The target is a HEAT-repeat protein from Methanotrichaceae, annotated as containing a PBS lyase HEAT domain, and the sequence used here may be just one domain of it. Its binding site spans neighbouring helices, with nonpolar and aromatic side chains bordered by charged ones.

Target sequence: MAEEKKETGKKETPGAVPLGETEAIDALAEPQVPENLPDATWSVEELAEVVARESNMLVRANAVNALAKKGGPDVVEPLVSALKDPEDPVKANALVGLAALGRDLVQDRMAELLLDRETNEEIRGGAAWILGEMMDEKSLDILKRAAEEDESPFVRVHAKASILAHEQARVPEKK

Starting 65-residue minibinder: MKLTEEEARERFRKYKEDLIKKAKKFGIELSEEQLDGIRDSYVSRLAREKYGEEIFLKLLKEVEG

The predicted pose of the binder on its target:
């Protein structure tokens, strides 16, 4: 998936208007998409600030995508922070973005998240999902620990799925 | 595709119900413990997209809770 269309035309949503006893009825406004959506030309600092402070989740989700597109070590912690966002679309973009950064940038941090019991189970499951992309012995060992030891059935399912992906990918081609 | 915030939330909200429906389509029965392993979560949706629905459901069936 290479492209994402920018949303436009979002309008404010007023509260319900009591119908008057006589005349004109106010139209309900549609939610308005901000016209100045963040993108990868913005600095990491600007994008991280949007993720931390912007009230509109679509704007936060775009900032997360922009961070992921910029790449590099400086985007890792802002993307990890976005995994704690209250809105699923923002968290999903953060998780996909972290996976796309690659093993060298994220493996140690994902292992830390997965094995830390203070990390909530949704983030631990996401870390297991990302480690399934890494295709190396270290990730496999970490996933096996989580599959056996994590108290959450949710985390164990994702760890086991990732172990299977590693095992299937390790079947050698004869070339 | 145009999305409002509410439409974006709605796309993630129905994951578990959809997965249960798909399990019945594939002839896969899930226990309550296995259903607890399916949270209505964006991570489970991403896992389904990554592994395919049938493979994911079989893995879920194999989890002991």
């Amino acid at each position: 998936m290479a492209e994402e269309k920018k949303e436009t035309g979002k309008k404010e949503t007023p509260g319900a208007v009591p119908l008057g006893e006589t005349e004109a009825i106010d139209a309900l406004a549609e939610p308005q998409v901000p016209e100045n959506l963040p993108d990868a030309t913005w600095s990491v600092e600007e994008l991280a600030e949007v993720v931390a402070r912007e009230s509109n989740m679509l704007v936060r989700a775009n900032a997360v995508n922009a961070l992921a597109k910029k790449g590099g070590p400086d985007v890792v912690e802002p993307l990890v922070s976005a995994l704690k966002d209250p809105e699923d679309p923002v968290k999903a973009n953060a998780l996909v973005g972290l996976a796309a950064l690659g093993r060298d940038l994220v493996q140690d941090r994902m292992a830390e998240l997965l094995l830390d019991r203070e990390t909530n189970e949704e983030i631990r499951g996401g870390a297991a999902w990302i480690l399934g992309e890494m295709m190396d012995e270290k990730s496999l060992d970490i996933l096996k620990r989580a599959a056996e030891e994590d108290e959450s059935p949710f985390v164990r399912v994702h760890a086991k799925a990732s172990i299977l992906a590693h095992e299937q990918a390790r079947v050698p081609e004869k070339k | 595709m145009k999305l409002t915030e509410e439409e974006a939330r709605e796309r993630f909200r129905k994951y578990k119900e959809d997965l249960i429906k798909k399990a019945k389509k594939f002839g896969i029965e899930l226990s309550e413990e296995q259903l607890d392993g399916i949270r209505d979560s964006y991570v489970s949706r991403l896992a389904r997209e990554k592994y395919g629905e049938e493979i994911f459901l079989k893995l879920l069936k194999e989890v002991e809770g």

All structures and binding effects described here are computed rather than measured. Each mutant is made from, and compared with, the parent sequence, meaning the best design up to that point.

What does Y42V do in the binder's third helix? The modelled interface improves. The tyrosine lies against target D88, K91, A92, L95 and E122, while valine keeps only the first three. The binder shifts, its R11 and R45 form salt bridges with target D88, and its E5 leaves target N56 and M57. The smaller side chain may allow a better overall seating. Y42V enters the parent sequence.

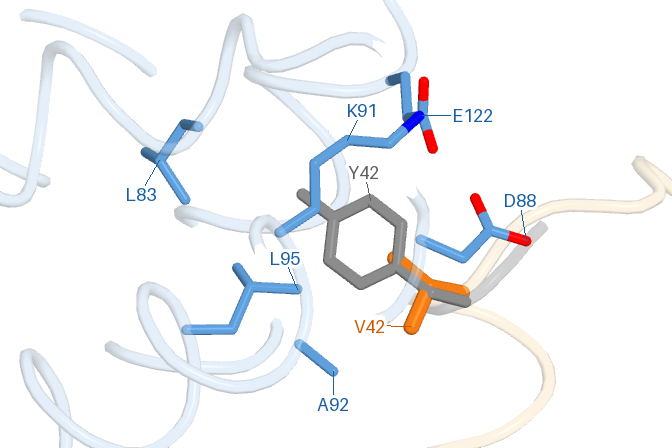
Y42V near target D88, K91, A92, L95 and E122, with the old side chain gray, the new one orange and target residues blue. Each close-up shows one of several predicted models, with close polar atoms joined by dashes; a bond that most other predictions lack is treated as absent in the text.

How does K50R fare, further along that helix? It leaves the modelled interface about as good as before. Lysine already rests on target W129 and pairs with E133. Arginine does both and adds a hydrogen bond to the W129 backbone, while binder R11 loses its salt bridge. Either long, positive side chain seems to suit this spot, and the parent sequence stays.

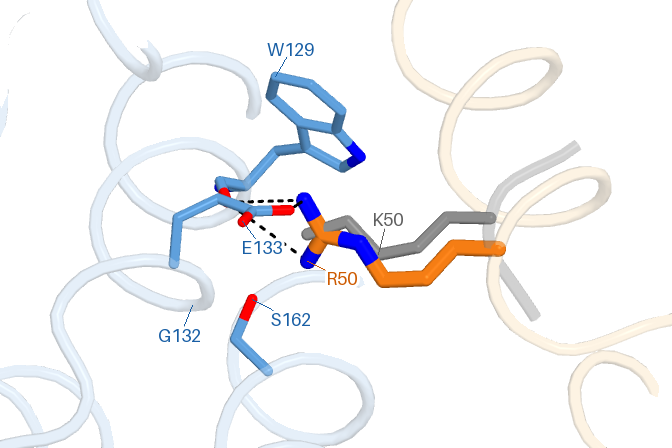
K50R beside target W129 and E133.

What follows from G37S/S41R/V43I? The modelled interface deteriorates sharply, and no reliable pose emerges. In the parent, loop residue G37 grazes target P153 and F154, S41 meets F154, and V43 sits against G125, G126, F154 and H158. All three replacements add bulk around the same target ring, so crowding is plausible, but their effects cannot be separated here.

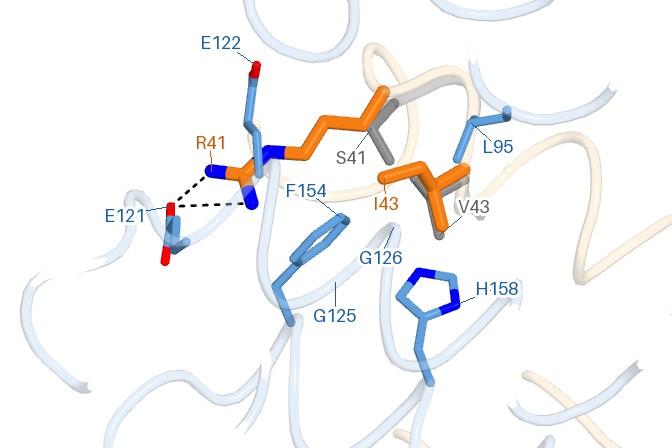
S41R and V43I near target E122, G125, G126, F154 and H158.

And V43I by itself? Here the modelled interface deteriorates, though less severely. Isoleucine keeps valine's partners and reaches target E122, while binder R45 loses its salt bridge to target D88. Target glycines let a helix approach closely, and even one extra carbon may disturb that fit. V43 stays.

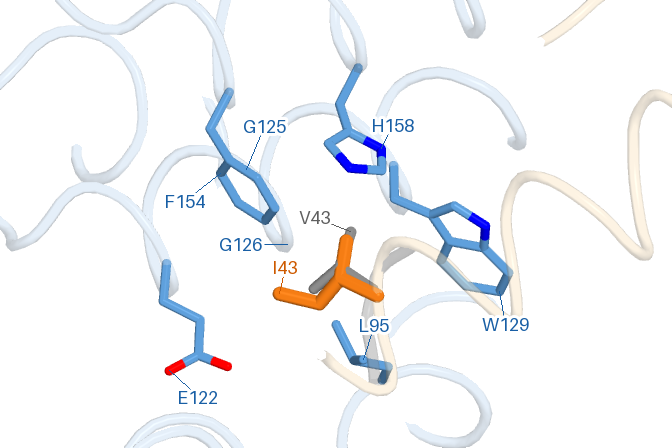
V43I facing target E122, G125, G126, F154 and H158.

What about R11I, in the first helix? The result is a large deterioration of the modelled interface, with no dependable placement of the binder. Isoleucine cannot reproduce arginine's salt bridge to target D88. Yet that bridge also disappears in the K50R mutant at no apparent cost, so its loss is an incomplete explanation.

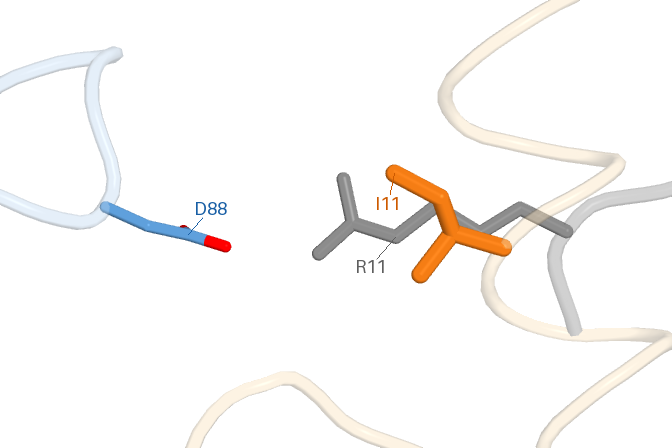
R11I, overlaid on the parent's pose, near target D88.

How does K50A/Y51F/L59V compare? The modelled interface deteriorates, and the pose becomes uncertain. In the parent, K50 meets target W129 and E133, Y51 lies on A161 and A165, and L59 covers A161 and L164. The mutations remove a charge, a hydroxyl and some nonpolar bulk together, so none can be blamed individually.

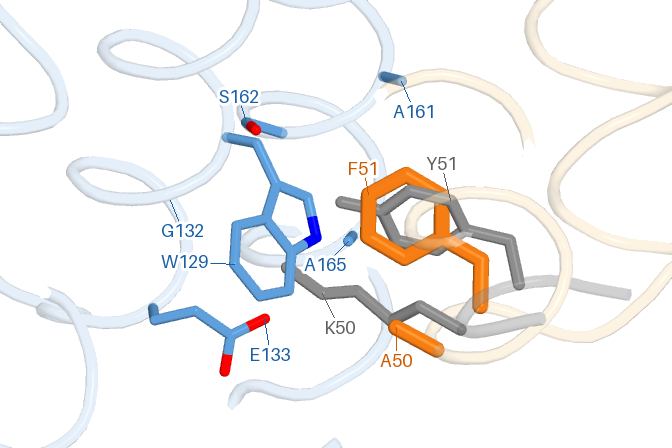
K50A and Y51F near target W129, E133, A161, S162 and A165.

What happens with R11Q? Again the modelled interface deteriorates greatly, leaving no trustworthy pose. Glutamine is polar but has no charge to offer target D88. Since both neutral replacements fare badly, arginine's charge or reach may help orient the binder at this stage.

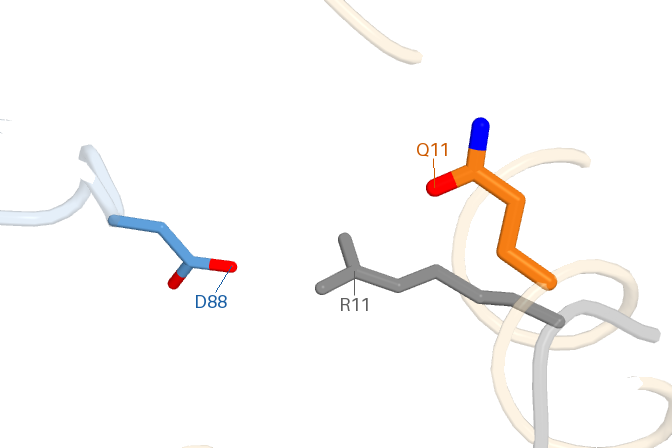
R11Q, overlaid on the parent's pose, near target D88.

What is the effect of V63F, in the fourth helix? A steep deterioration of the modelled interface follows, and the binder's position is unresolved. Valine nestles against target V157 and K160. A rigid aromatic ring may simply be too large for that space.

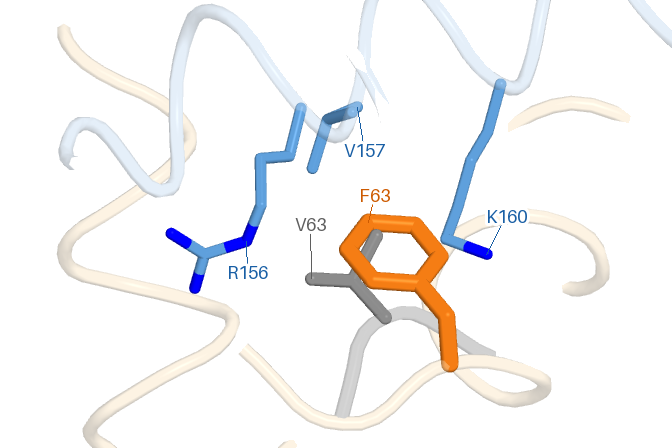
V63F, overlaid on the parent's pose, near target R156, V157 and K160.

Where does F56Q lead? The modelled interface deteriorates markedly, without a credible pose. Phenylalanine gives target V157 a nonpolar partner, which glutamine's amide would replace poorly. The ring might also support the binder's own fold, though the contacts cannot show this. The parent sequence still carries only Y42V.

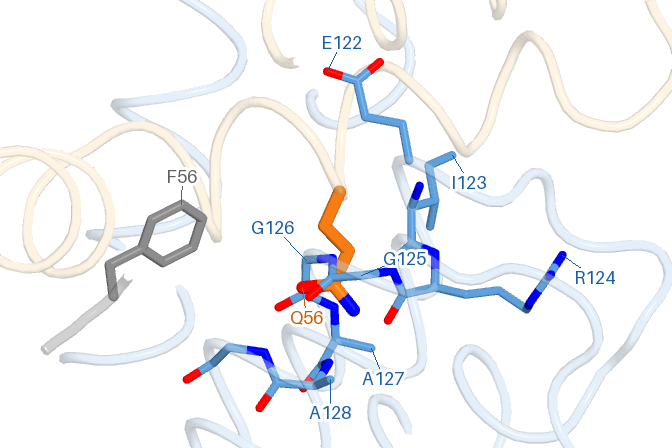
F56Q, overlaid on the parent's pose, with target residues E122 through W129.

What does S44V/K50R/L59A bring? The modelled interface improves greatly. Position 44 trades a hydrogen bond to target H158 for nonpolar contact with F154. R50 adds its bond to the target W129 backbone, and position 59 moves from target A161 and L164 to K160 and A161. Binder I38 now meets target F154 and V157, and L46 gains a backbone hydrogen bond to W129, although R11 loses its bridge.

K50R alone makes little difference, which suggests that the other two mutations, or the combination, let the helices settle more snugly. All three join the parent sequence.

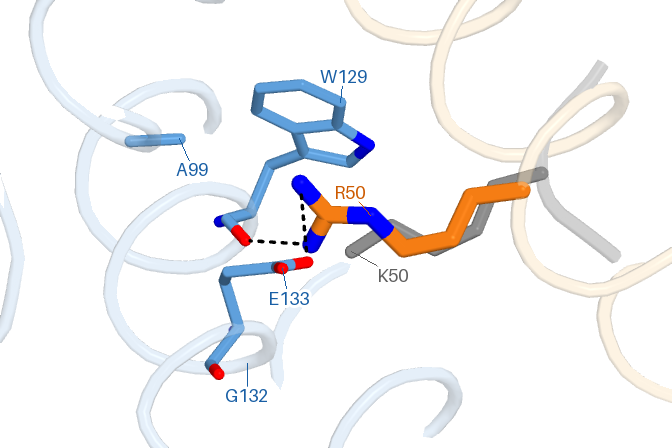
K50R, one of the three mutations, beside target W129 and E133.

How does R39K play out in the loop before the third helix? With lysine, the modelled interface deteriorates. Arginine forms salt bridges with both target E121 and E122 while lying on F154. Lysine keeps F154 but bridges only E121, and binder I38 loses its contacts with target F154 and V157. Arginine's broad, flat charged group probably serves this acidic, aromatic patch better, and it is retained.

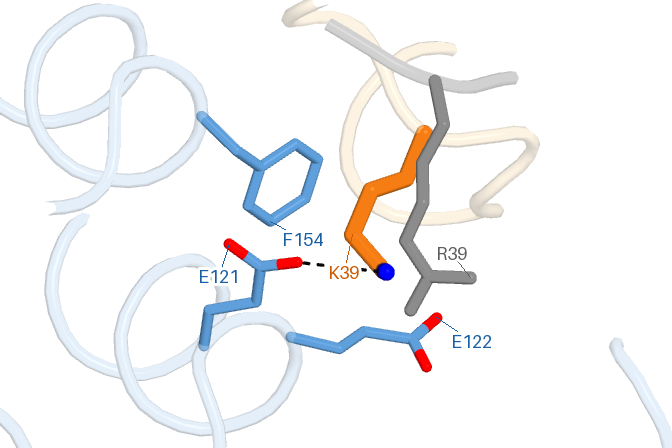
R39K among target E121, E122 and F154.

What comes of L46V in the third helix? The modelled interface deteriorates substantially. Valine still touches target L95 and W129 and adds A92, but the backbone hydrogen bond to W129 disappears. Binder R50 also loses its bond to the W129 backbone and its packing against E133. Leucine's longer shape may hold this stretch of helix at the spacing those interactions need.

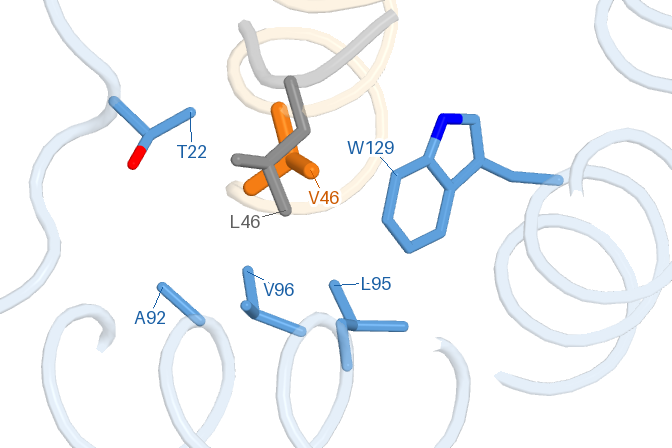
L46V near target A92, L95, V96 and W129.

What about K58R, in the fourth helix? The modelled interface is essentially unchanged. Both side chains only brush target L164, so a swap that preserves charge has little to act on. The parent sequence keeps K58.

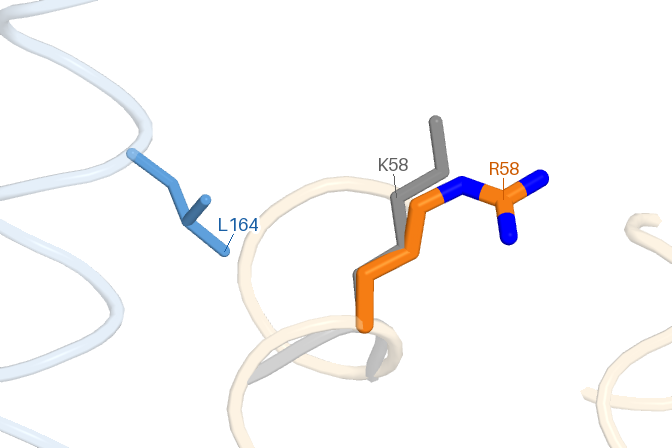
K58R near target L164.

How does S41N/V43L/A59V turn out? The modelled interface deteriorates by a wide margin, and the binder shifts. N41 still meets target F154, L43 adds L95 and G125, and V59 exchanges A161 for V157. Meanwhile, binder I38 and V44 both come away from target F154. Added bulk may push the binder out of its seat, consistent with V43I, but no single mutation is isolated.

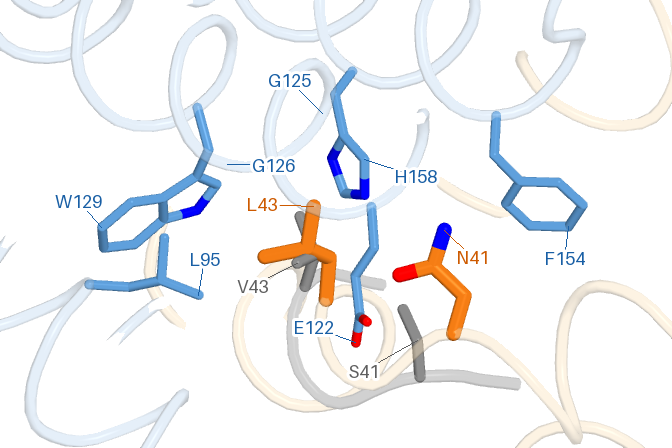
S41N and V43L near target L95, G125, G126, F154 and H158.

What does E64L do near the binder's C-terminus? It brings a large improvement in the modelled interface. Glutamate's backbone hydrogen bond to target R156 is lost, and leucine only skims P153. Elsewhere, binder I38 gains target P153, R39 packs against E121, and S41 hydrogen-bonds to E122, while I38 leaves V157 and V44 leaves F154. Leucine's own contact hardly explains the gain, which may come from a resettling of the nearby loop. E64L is carried forward.

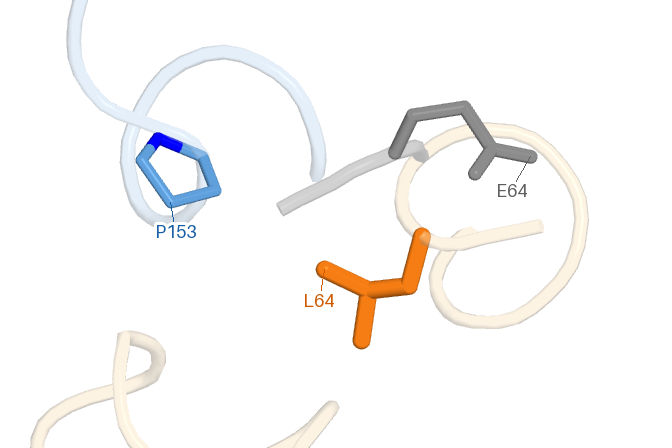
E64L near target P153.

What happens on making the reverse mutation R50K? The modelled interface holds about level. Lysine reproduces arginine's contacts with target W129 and E133, including the salt bridge and the hydrogen bond to the W129 backbone. The two residues again appear interchangeable, and R50 remains.

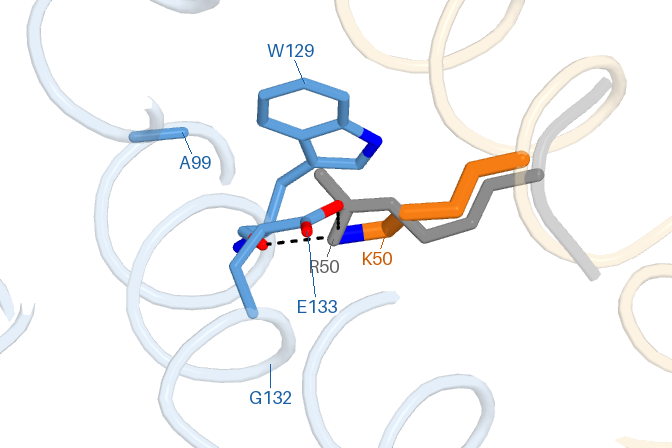
R50K beside target W129 and E133.

The best design overall is Y42V/S44V/K50R/L59A/E64L. Its modelled interface is confidently placed and greatly improved over the start.

Final sequence: MKLTEEEARERFRKYKEDLIKKAKKFGIELSEEQLDGIRDSVVVRLARERYGEEIFLKALKEVLG

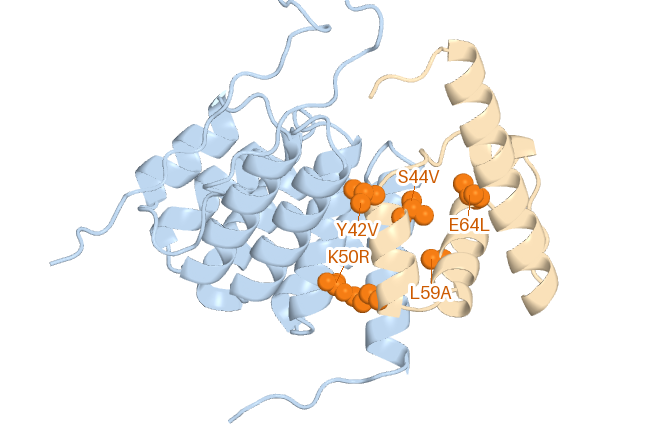
The final complex, with the target pale blue, the binder pale orange and the side chains that differ from the start as orange spheres.

The predictions favor a binder whose loop and last two helices fit closely against this target. In the loop, they favor arginine at 39 for target E121, E122 and F154, accompanied by I38 on P153 and F154 and by S41 bonding to E122. In the third helix, they favor valine at 42 by target D88 and A92, valine at 43 over G126, and leucine at 46 against L95 and W129. Either lysine or arginine at 50 serves target W129 and E133, while binder Y51 bonds to target S162.

In the fourth helix, nonpolar F56, L60 and a compact V63 cover target V157, and leucine is preferred to glutamate at 64. V44 and A59 are supported only as part of a combination. The predictions argue against extra bulk at 43 or 63, valine at 46, lysine at 39 and glutamine at 56. They also caution against neutral replacements for R11, even though it makes no contact in the final model.